Student: The target is pyridoxine 5'-phosphate synthase from Pseudomonadota.

Target sequence: MIEKLKSLGCRVSLFMDPDPSQIERIPALGADRIELYTESYARAHERGEFDAVLAQFQEAAAAATASGLGINAGHDLNLNNLRDFRIPNLLEVSIGHAFTIDALRWGIPDTVRRYLETLSAL

Starting minibinder: QPPRVNAFRVPPGATGLTATFRRDEDDPDLVHITLRYLDENGEPVELRAEPRLDDPVVEFELVQ

Modelled complex:
């Protein structure tokens, strides 16, 4: 399946928890990227103590980078927690509910600008 | 000619507005933005912009 999608010109991302041992197996499957599920980071960030969870994502990102994989991230990311989400080789983020709420508050152009500024500072 | 959309507010009747921000593979200052939502009829709408971080003018274009 992965090879067929790539033959059609698609980039393939596999959705993963931040587990280095599972990530090291991904290149053999032919995937180009992983997508890290960031719910645990978002919850830890809300509690104000996220160092240990962030370190898990940093280890996963290091394993992915060493394996030649690019990194996407998503789930419960927002302007506040994204500011501290410093991991290597982060190529793409997806913002869902938080973007809708922010856009209702500030409008789409200002919300986009705020996300761009946050990402640029990483 | 596809219309250009300069969205200043969430469109009326739109639901599920999401955004994807992707760094260009070759140009570290170029960002690809995709906005997706469902219009008032439940039909998907996709808008794209490719601003630069060093000169962030954002103009969205409707994708058909």
């Amino acid at each position: 399946m992965i090879e067929k999608l790539k033959s059609l010109g698609c980039r393939v991302s596999l959705f993963m928890d931040p587990d280095p041992s599972q990530i090291e197996r991904i290149p053999a499957l032919g995937a180009d990227r992983i997508e890290l599920y960031t719910e645990s980071y978002a919850r830890a960030h809300e509690r104000g103590e996220f160092d240990a969870v962030l370190a898990q994502f940093q280890e996963a990102a290091a394993a992915a980078t060493a394996s030649g994989l690019g990194i996407n991230a998503g789930h419960d990311l927002n302007l506040n927690n994204l500011r501290d989400f410093r991991i290597p080789n982060l190529l793409e983020v997806s913002i869902g509910h938080a973007f809708t709420i922010d856009a209702l508050r500030w409008g789409i152009p200002d919300t986009v600008r705020r996300y761009l500024e946050t990402l640029s500072a990483l | 000619q596809p219309p250009r959309v300069n969205a200043f507010r969430v469109p009326p009747g739109a639901t599920g507005l999401t955004a994807t921000f992707r760094r260009d593979e070759d140009d570290p200052d170029l960002v690809h933005i995709t906005l997706r939502y469902l219009d008032e009829n439940g039909e998907p709408v996709e808008l794209r912009a490719e601003p630069r971080l060093d000169d962030p003018v954002v103009e969205f274009e409707l994708v058909q």

Tutor: Every structure and binding outcome here is a prediction from a modelled complex, not a measurement.

Student: Is complex formation favoured or disfavoured by F21W+E25Y+V31D in the binder?

Tutor: Strongly disfavoured, in the prediction. On the binder's first strand, W21 loses the side-chain contacts F21 makes with target V93, I95 and L116. Y25 gives up salt bridges to target R11 and R33, and D31 puts a charge against the target's hydrophobic L116. Any of these could contribute.

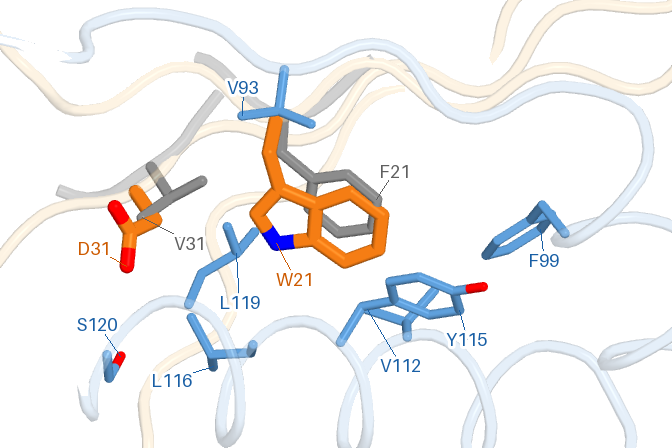
F21W+V31D near target V93, F99 and L116, with old side chains gray, new ones orange and target residues blue. Dashes in these pictures mark polar contacts in a single prediction; the text follows the consensus of the predictions, so the two can differ.

Student: What does V10I do to the strength of the complex?

Tutor: Nothing notable is predicted. This loop valine only grazes target I108, whereas the longer isoleucine reaches target T100, A103 and L104. Binder L17 loses target I108, which may offset the gain.

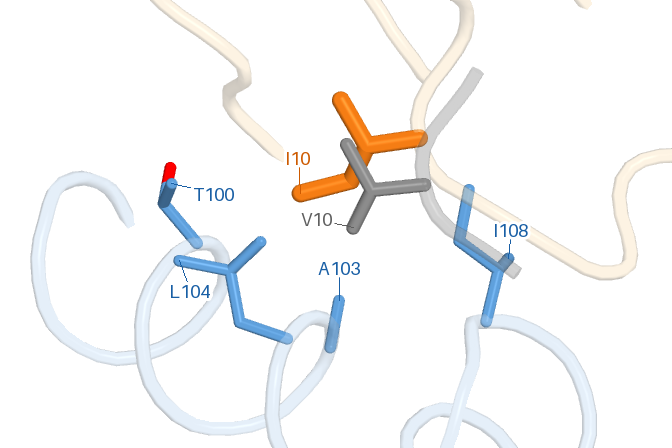
V10I with target T100, A103, L104 and I108.

Student: If I order L17N, should I expect better or worse binding than the baseline?

Tutor: Far worse predicted binding. The loop leucine lies against target F99 and I108. Asparagine still hydrogen-bonds to target T100 but loses both hydrophobic contacts, and binder F21 also loses F99. A polar side chain seems ill suited to this greasy patch.

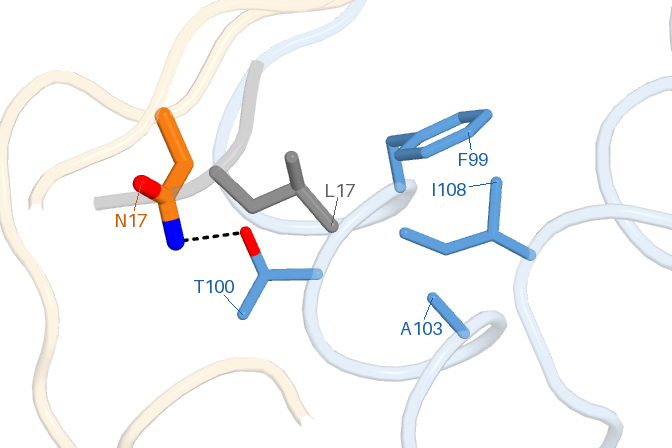
L17N with target F99, T100 and I108.

Student: Does R22N+R23F favour complex formation?

Tutor: Predicted formation is essentially unaffected. N22 replaces a like-charge encounter with target R33 by a hydrogen bond. F23 keeps the backbone bond to target L91 and adds side-chain contact with L91 and L119. Both look helpful, but binder F21 loses target F99, and the starting design remains the baseline.

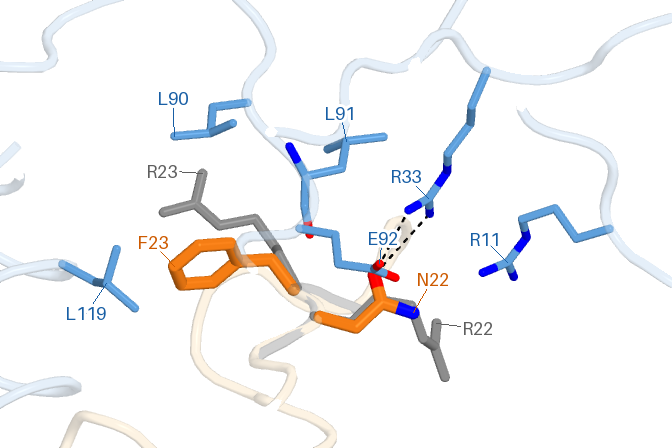
R22N+R23F with target R33, L91, E92 and L119.

Student: How does F8D affect the complex's strength?

Tutor: It strengthens the modelled complex and enters the baseline. The loop phenylalanine hardly reaches target P109, while D8 forms a backbone-to-backbone hydrogen bond with target I108. Aspartate may suit a largely exposed position better. The bond alone is an incomplete explanation, since F8 also makes it in the V10I variant.

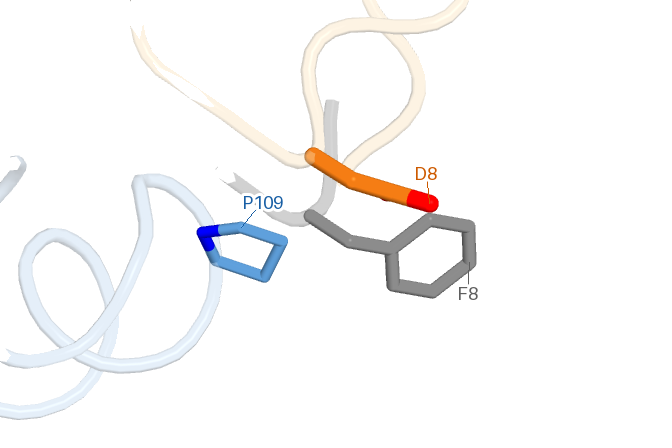
F8D beside target P109.

Student: Would A7V+L38T+E40A bind better or worse than that baseline?

Tutor: Better, by prediction, and all three mutations carry forward. The larger V7 rests against target I108, which alanine only brushes. Binder L17 regains I108, and the backbones of binder L53 and D55 bond to target R113. Positions 38 and 40 have no lasting target contact, but this step cannot assign credit to one mutation.

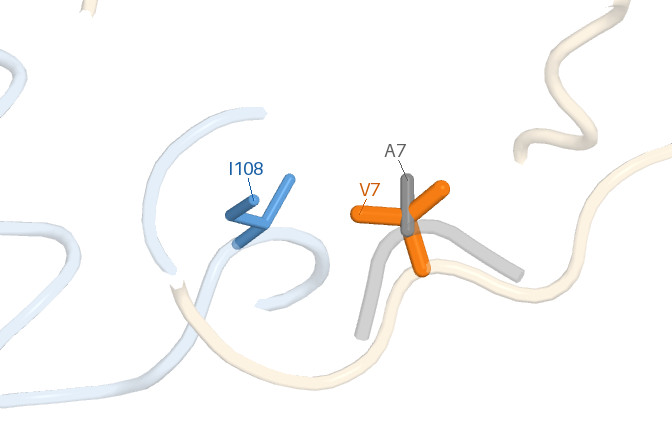
A7V beside target I108.

Student: Is the complex favoured or disfavoured by D54S?

Tutor: Neither, in the model. This loop position stays clear of the target with either side chain, so removing its charge apparently matters little.

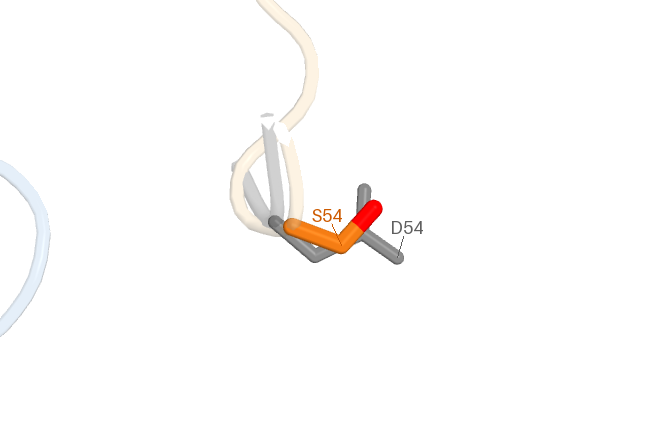
D54S, with no target residue near enough to draw.

Student: What does L17P+A19Y+V31L do to binding strength?

Tutor: It greatly weakens predicted binding, and the binder cannot be placed reliably, so the new contacts are unknown. In the baseline, binder L17 and A19 both touch target F99, and A19 pairs its backbone with target I95. Proline could distort the loop and tyrosine could crowd the strand, though L31 may also contribute.

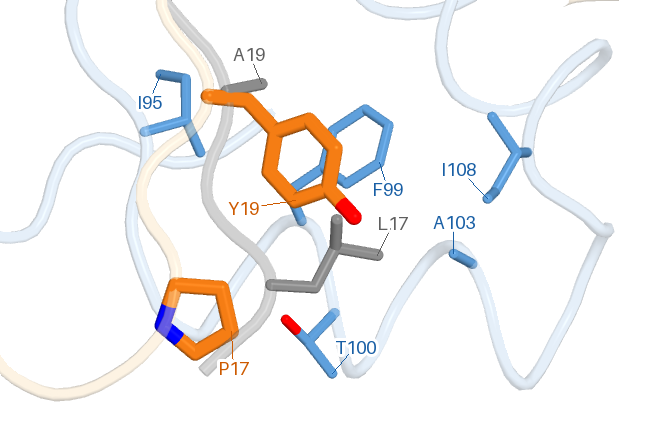
L17P+A19Y with target I95, F99 and T100.

Student: Is L17E+R22K worth ordering over the baseline?

Tutor: Its predicted binding is far worse. E17 bonds to target T100 but loses F99 and I108, much as asparagine does. K22 still touches target E92 but brings positive charge near target R11 and R33. The earlier L17N result makes position 17 the likelier cause.

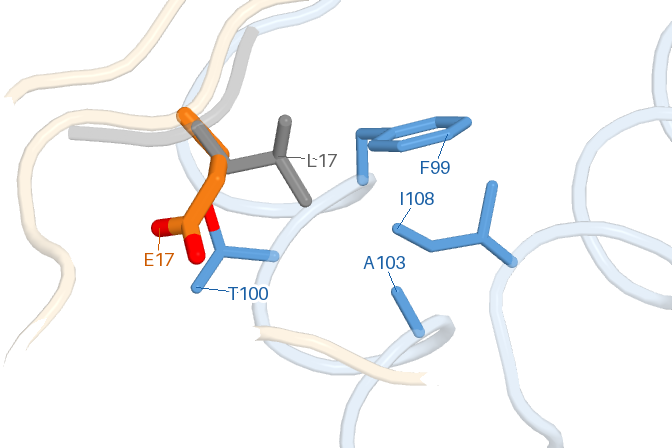
L17E with target F99, T100 and I108.

Student: Does V10I favour the complex on the present baseline?

Tutor: The prediction is about unchanged. Binder V10 now already touches target A103 and L104. Isoleucine adds T100 and I108, but that wider coverage alone brings no clear benefit.

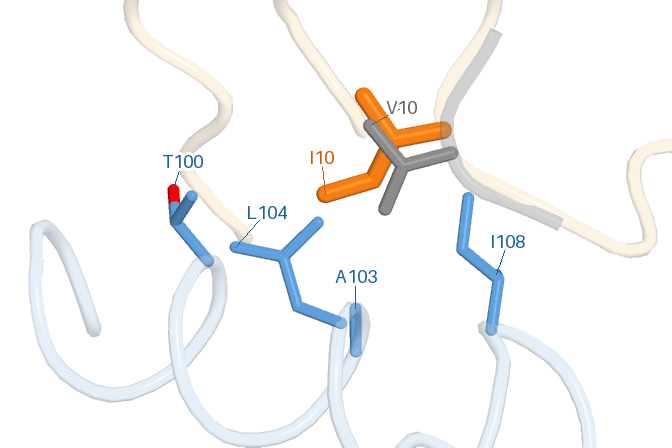
V10I with target T100, A103, L104 and I108.

Student: And what does P2S+V10I+T18I do to its strength?

Tutor: Nothing notable, as modelled. I10 again spreads over the target helices, and position 2 stays out of contact. I18 only skims target G96, which threonine rests against. Binder L17 loses target T100 and I108 while binder P51 and L53 gain target L116, so the shifts may cancel.

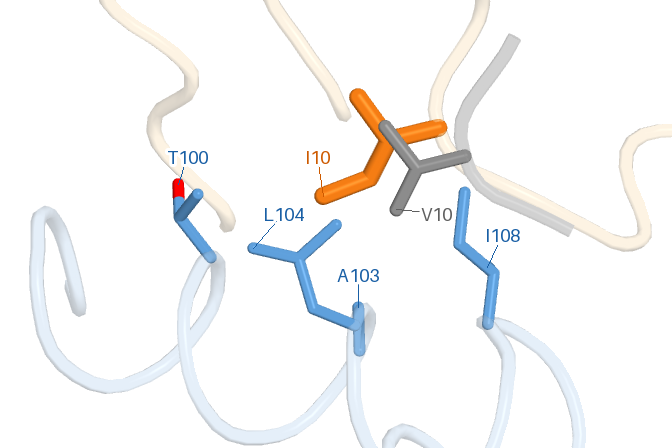
V10I near target T100, A103, L104 and I108.

Student: Should I expect E25Q+F60W to bind better or worse?

Tutor: About the same, by prediction. Q25 trades salt bridges with target R11 and R33 for contact with target L91. W60 touches target V112 just as phenylalanine does, so the bigger ring finds no new partner.

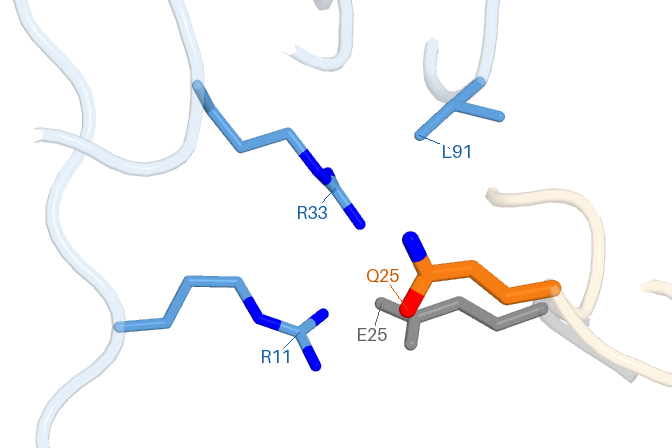
E25Q with target R11, R33 and L91.

Student: Is formation of the complex favoured by L17K?

Tutor: It is heavily disfavoured in the model. Lysine keeps the backbone bond to target T100 and touches I108, but loses F99. Binder D8 and V10 also lose their hold on the target. Positive charge fares like negative here, which suggests a need for hydrophobic contact.

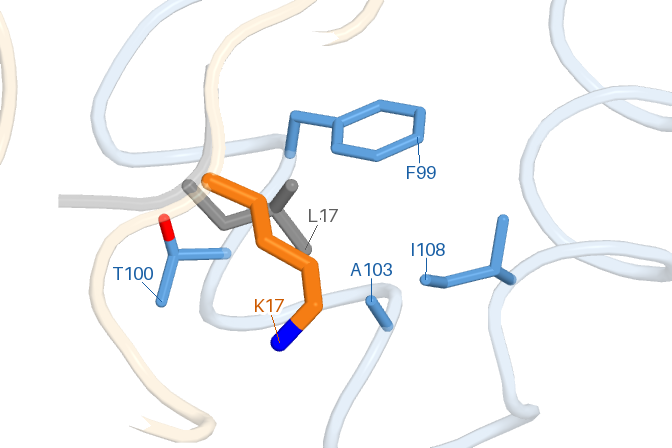
L17K with target F99, T100 and I108.

Student: What does E25Q alone do to the complex?

Tutor: Predicted strength hardly moves. Glutamine loses both salt bridges and only grazes target R33 and L91. Those charge pairs appear dispensable, perhaps because water competes well for them at the interface's edge.

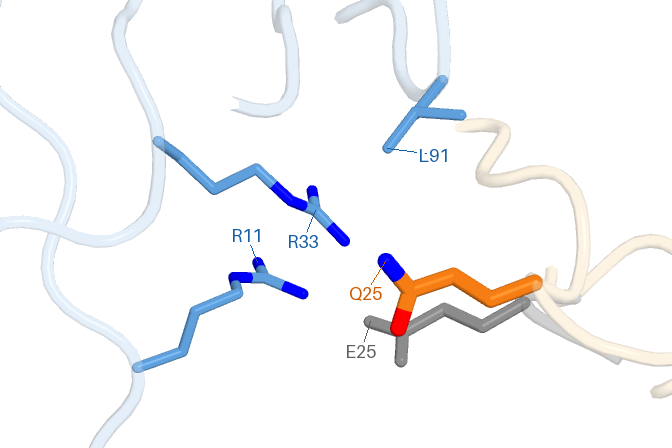
E25Q beside target R11, R33 and L91.

Student: If I order L17D, how should it compare with the baseline?

Tutor: Predicted binding drops sharply. Aspartate hydrogen-bonds to target T100 but leaves F99 and I108, and binder T18 loses target G96. Again, a polar bond seems unable to replace leucine's hydrophobic contact.

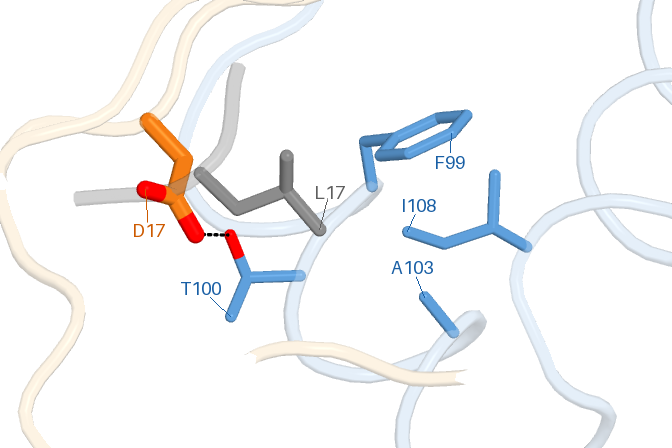
L17D with target F99, T100 and I108.

Student: Is complex formation favoured or disfavoured by L17F+V58T?

Tutor: Neither, the prediction says. F17 loses target I108 and the backbone bond to T100, yet still touches F99 and T100. T58 shifts from target V112 to P109, while binder V57 takes up V112. F99 contact sets phenylalanine apart from the polar replacements and plausibly explains why it is tolerated.

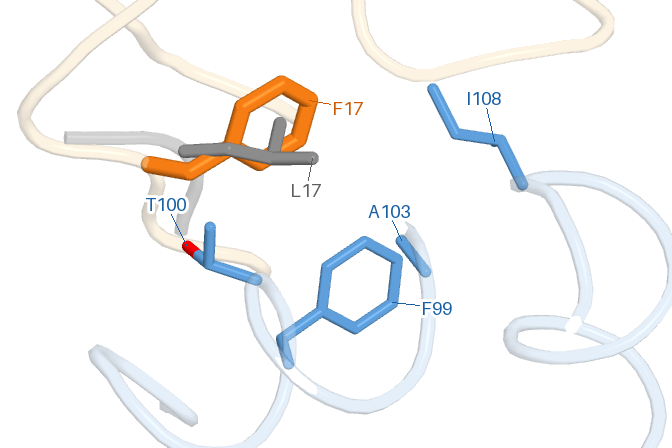
L17F with target F99, T100 and I108.

Student: What does D55E do to the strength of the complex?

Tutor: Nothing notable is predicted. The longer glutamate has no stable target contact, and the backbone bonds from binder positions 53 and 55 to target R113 disappear. They seem to contribute little.

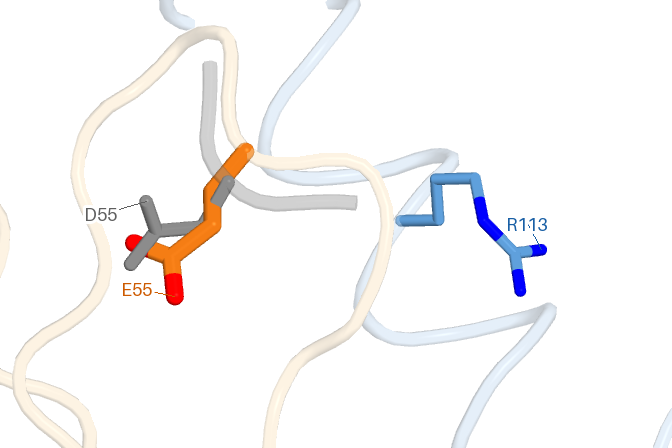
D55E beside target R113.

Student: Would V10P+T20N+F60M bind better or worse if I ordered it?

Tutor: Worse; predicted binding drops. P10 keeps target A103 and L104 and adds I108. N20 retains the hydrogen bond to target S94 and adds one to E92. M60 nearly loses the target V112 contact that phenylalanine makes. The contacts don't clearly explain the drop, though proline may strain the loop and asparagine suits strands less than threonine.

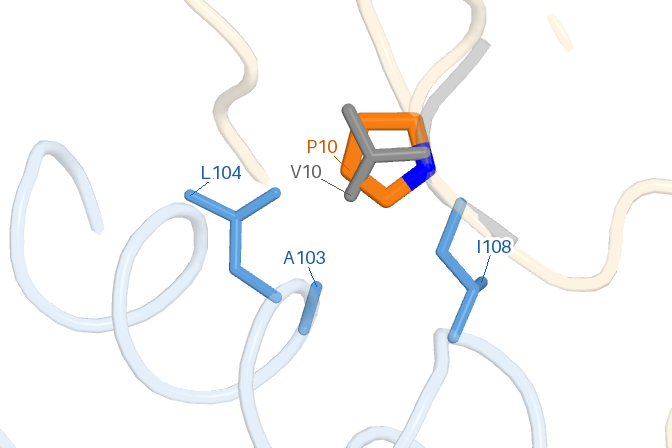
V10P with target A103, L104 and I108.

Student: Is the complex favoured or disfavoured by V10I+I33V?

Tutor: Favoured in the prediction, and both mutations are kept. I10 adds target T100 and I108 as before. On the second strand, position 33 switches from target L116 to V112, while binder F21, L35 and P51 gain target V112, I108 and L116 respectively. Binder V7 loses I108 and binder L17 loses T100. Since V10I alone is neutral on this baseline, I33V appears to make the difference, possibly in cooperation with it. The smaller valine may let the sheet settle against the helix.

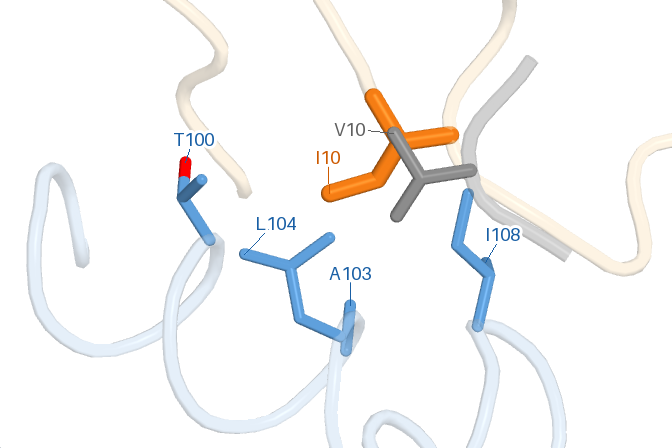
V10I against target T100, A103, L104 and I108.

Student: Which design is best overall?

Tutor: This one, carrying A7V+F8D+V10I+I33V+L38T+E40A. It is predicted to bind far better than the start, with a confidently modelled interface.

Final sequence: QPPRVNVDRIPPGATGLTATFRRDEDDPDLVHVTLRYTDANGEPVELRAEPRLDDPVVEFELVQ

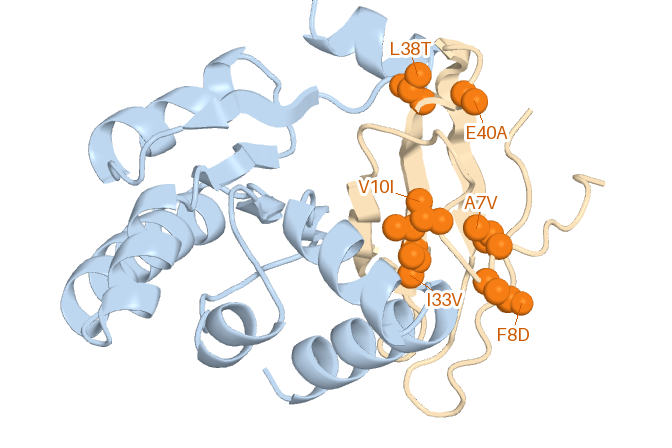
The final complex, with the target pale blue, the binder pale orange and side chains that differ from the start as orange spheres.

Student: What does this target want from a binder?

Tutor: The predictions favour a strand that pairs with the target's own, through backbone bonds from binder A19, F21 and R23 to target I95, V93 and L91. Binder F21 sits in a hydrophobic patch that includes target F99, Y115, L116 and L119. Position 17 needs a hydrophobic side chain against target F99, with leucine retained and phenylalanine tolerated.

Around that core, they favour modest hydrophobic side chains: binder V31 at target L116, and V33 at target V112 together with I10 at target A103 and L104. Aspartate beats phenylalanine at binder position 8. Positions 25, 54 and 55 tolerate the changes tried, and extra contacts alone do not ensure improvement.

Above all, avoid polar or charged residues at binder position 17. Be wary too of larger residues at 19 or 21, charge at 31 and proline at 10 or 17, though that evidence comes only from combined mutations.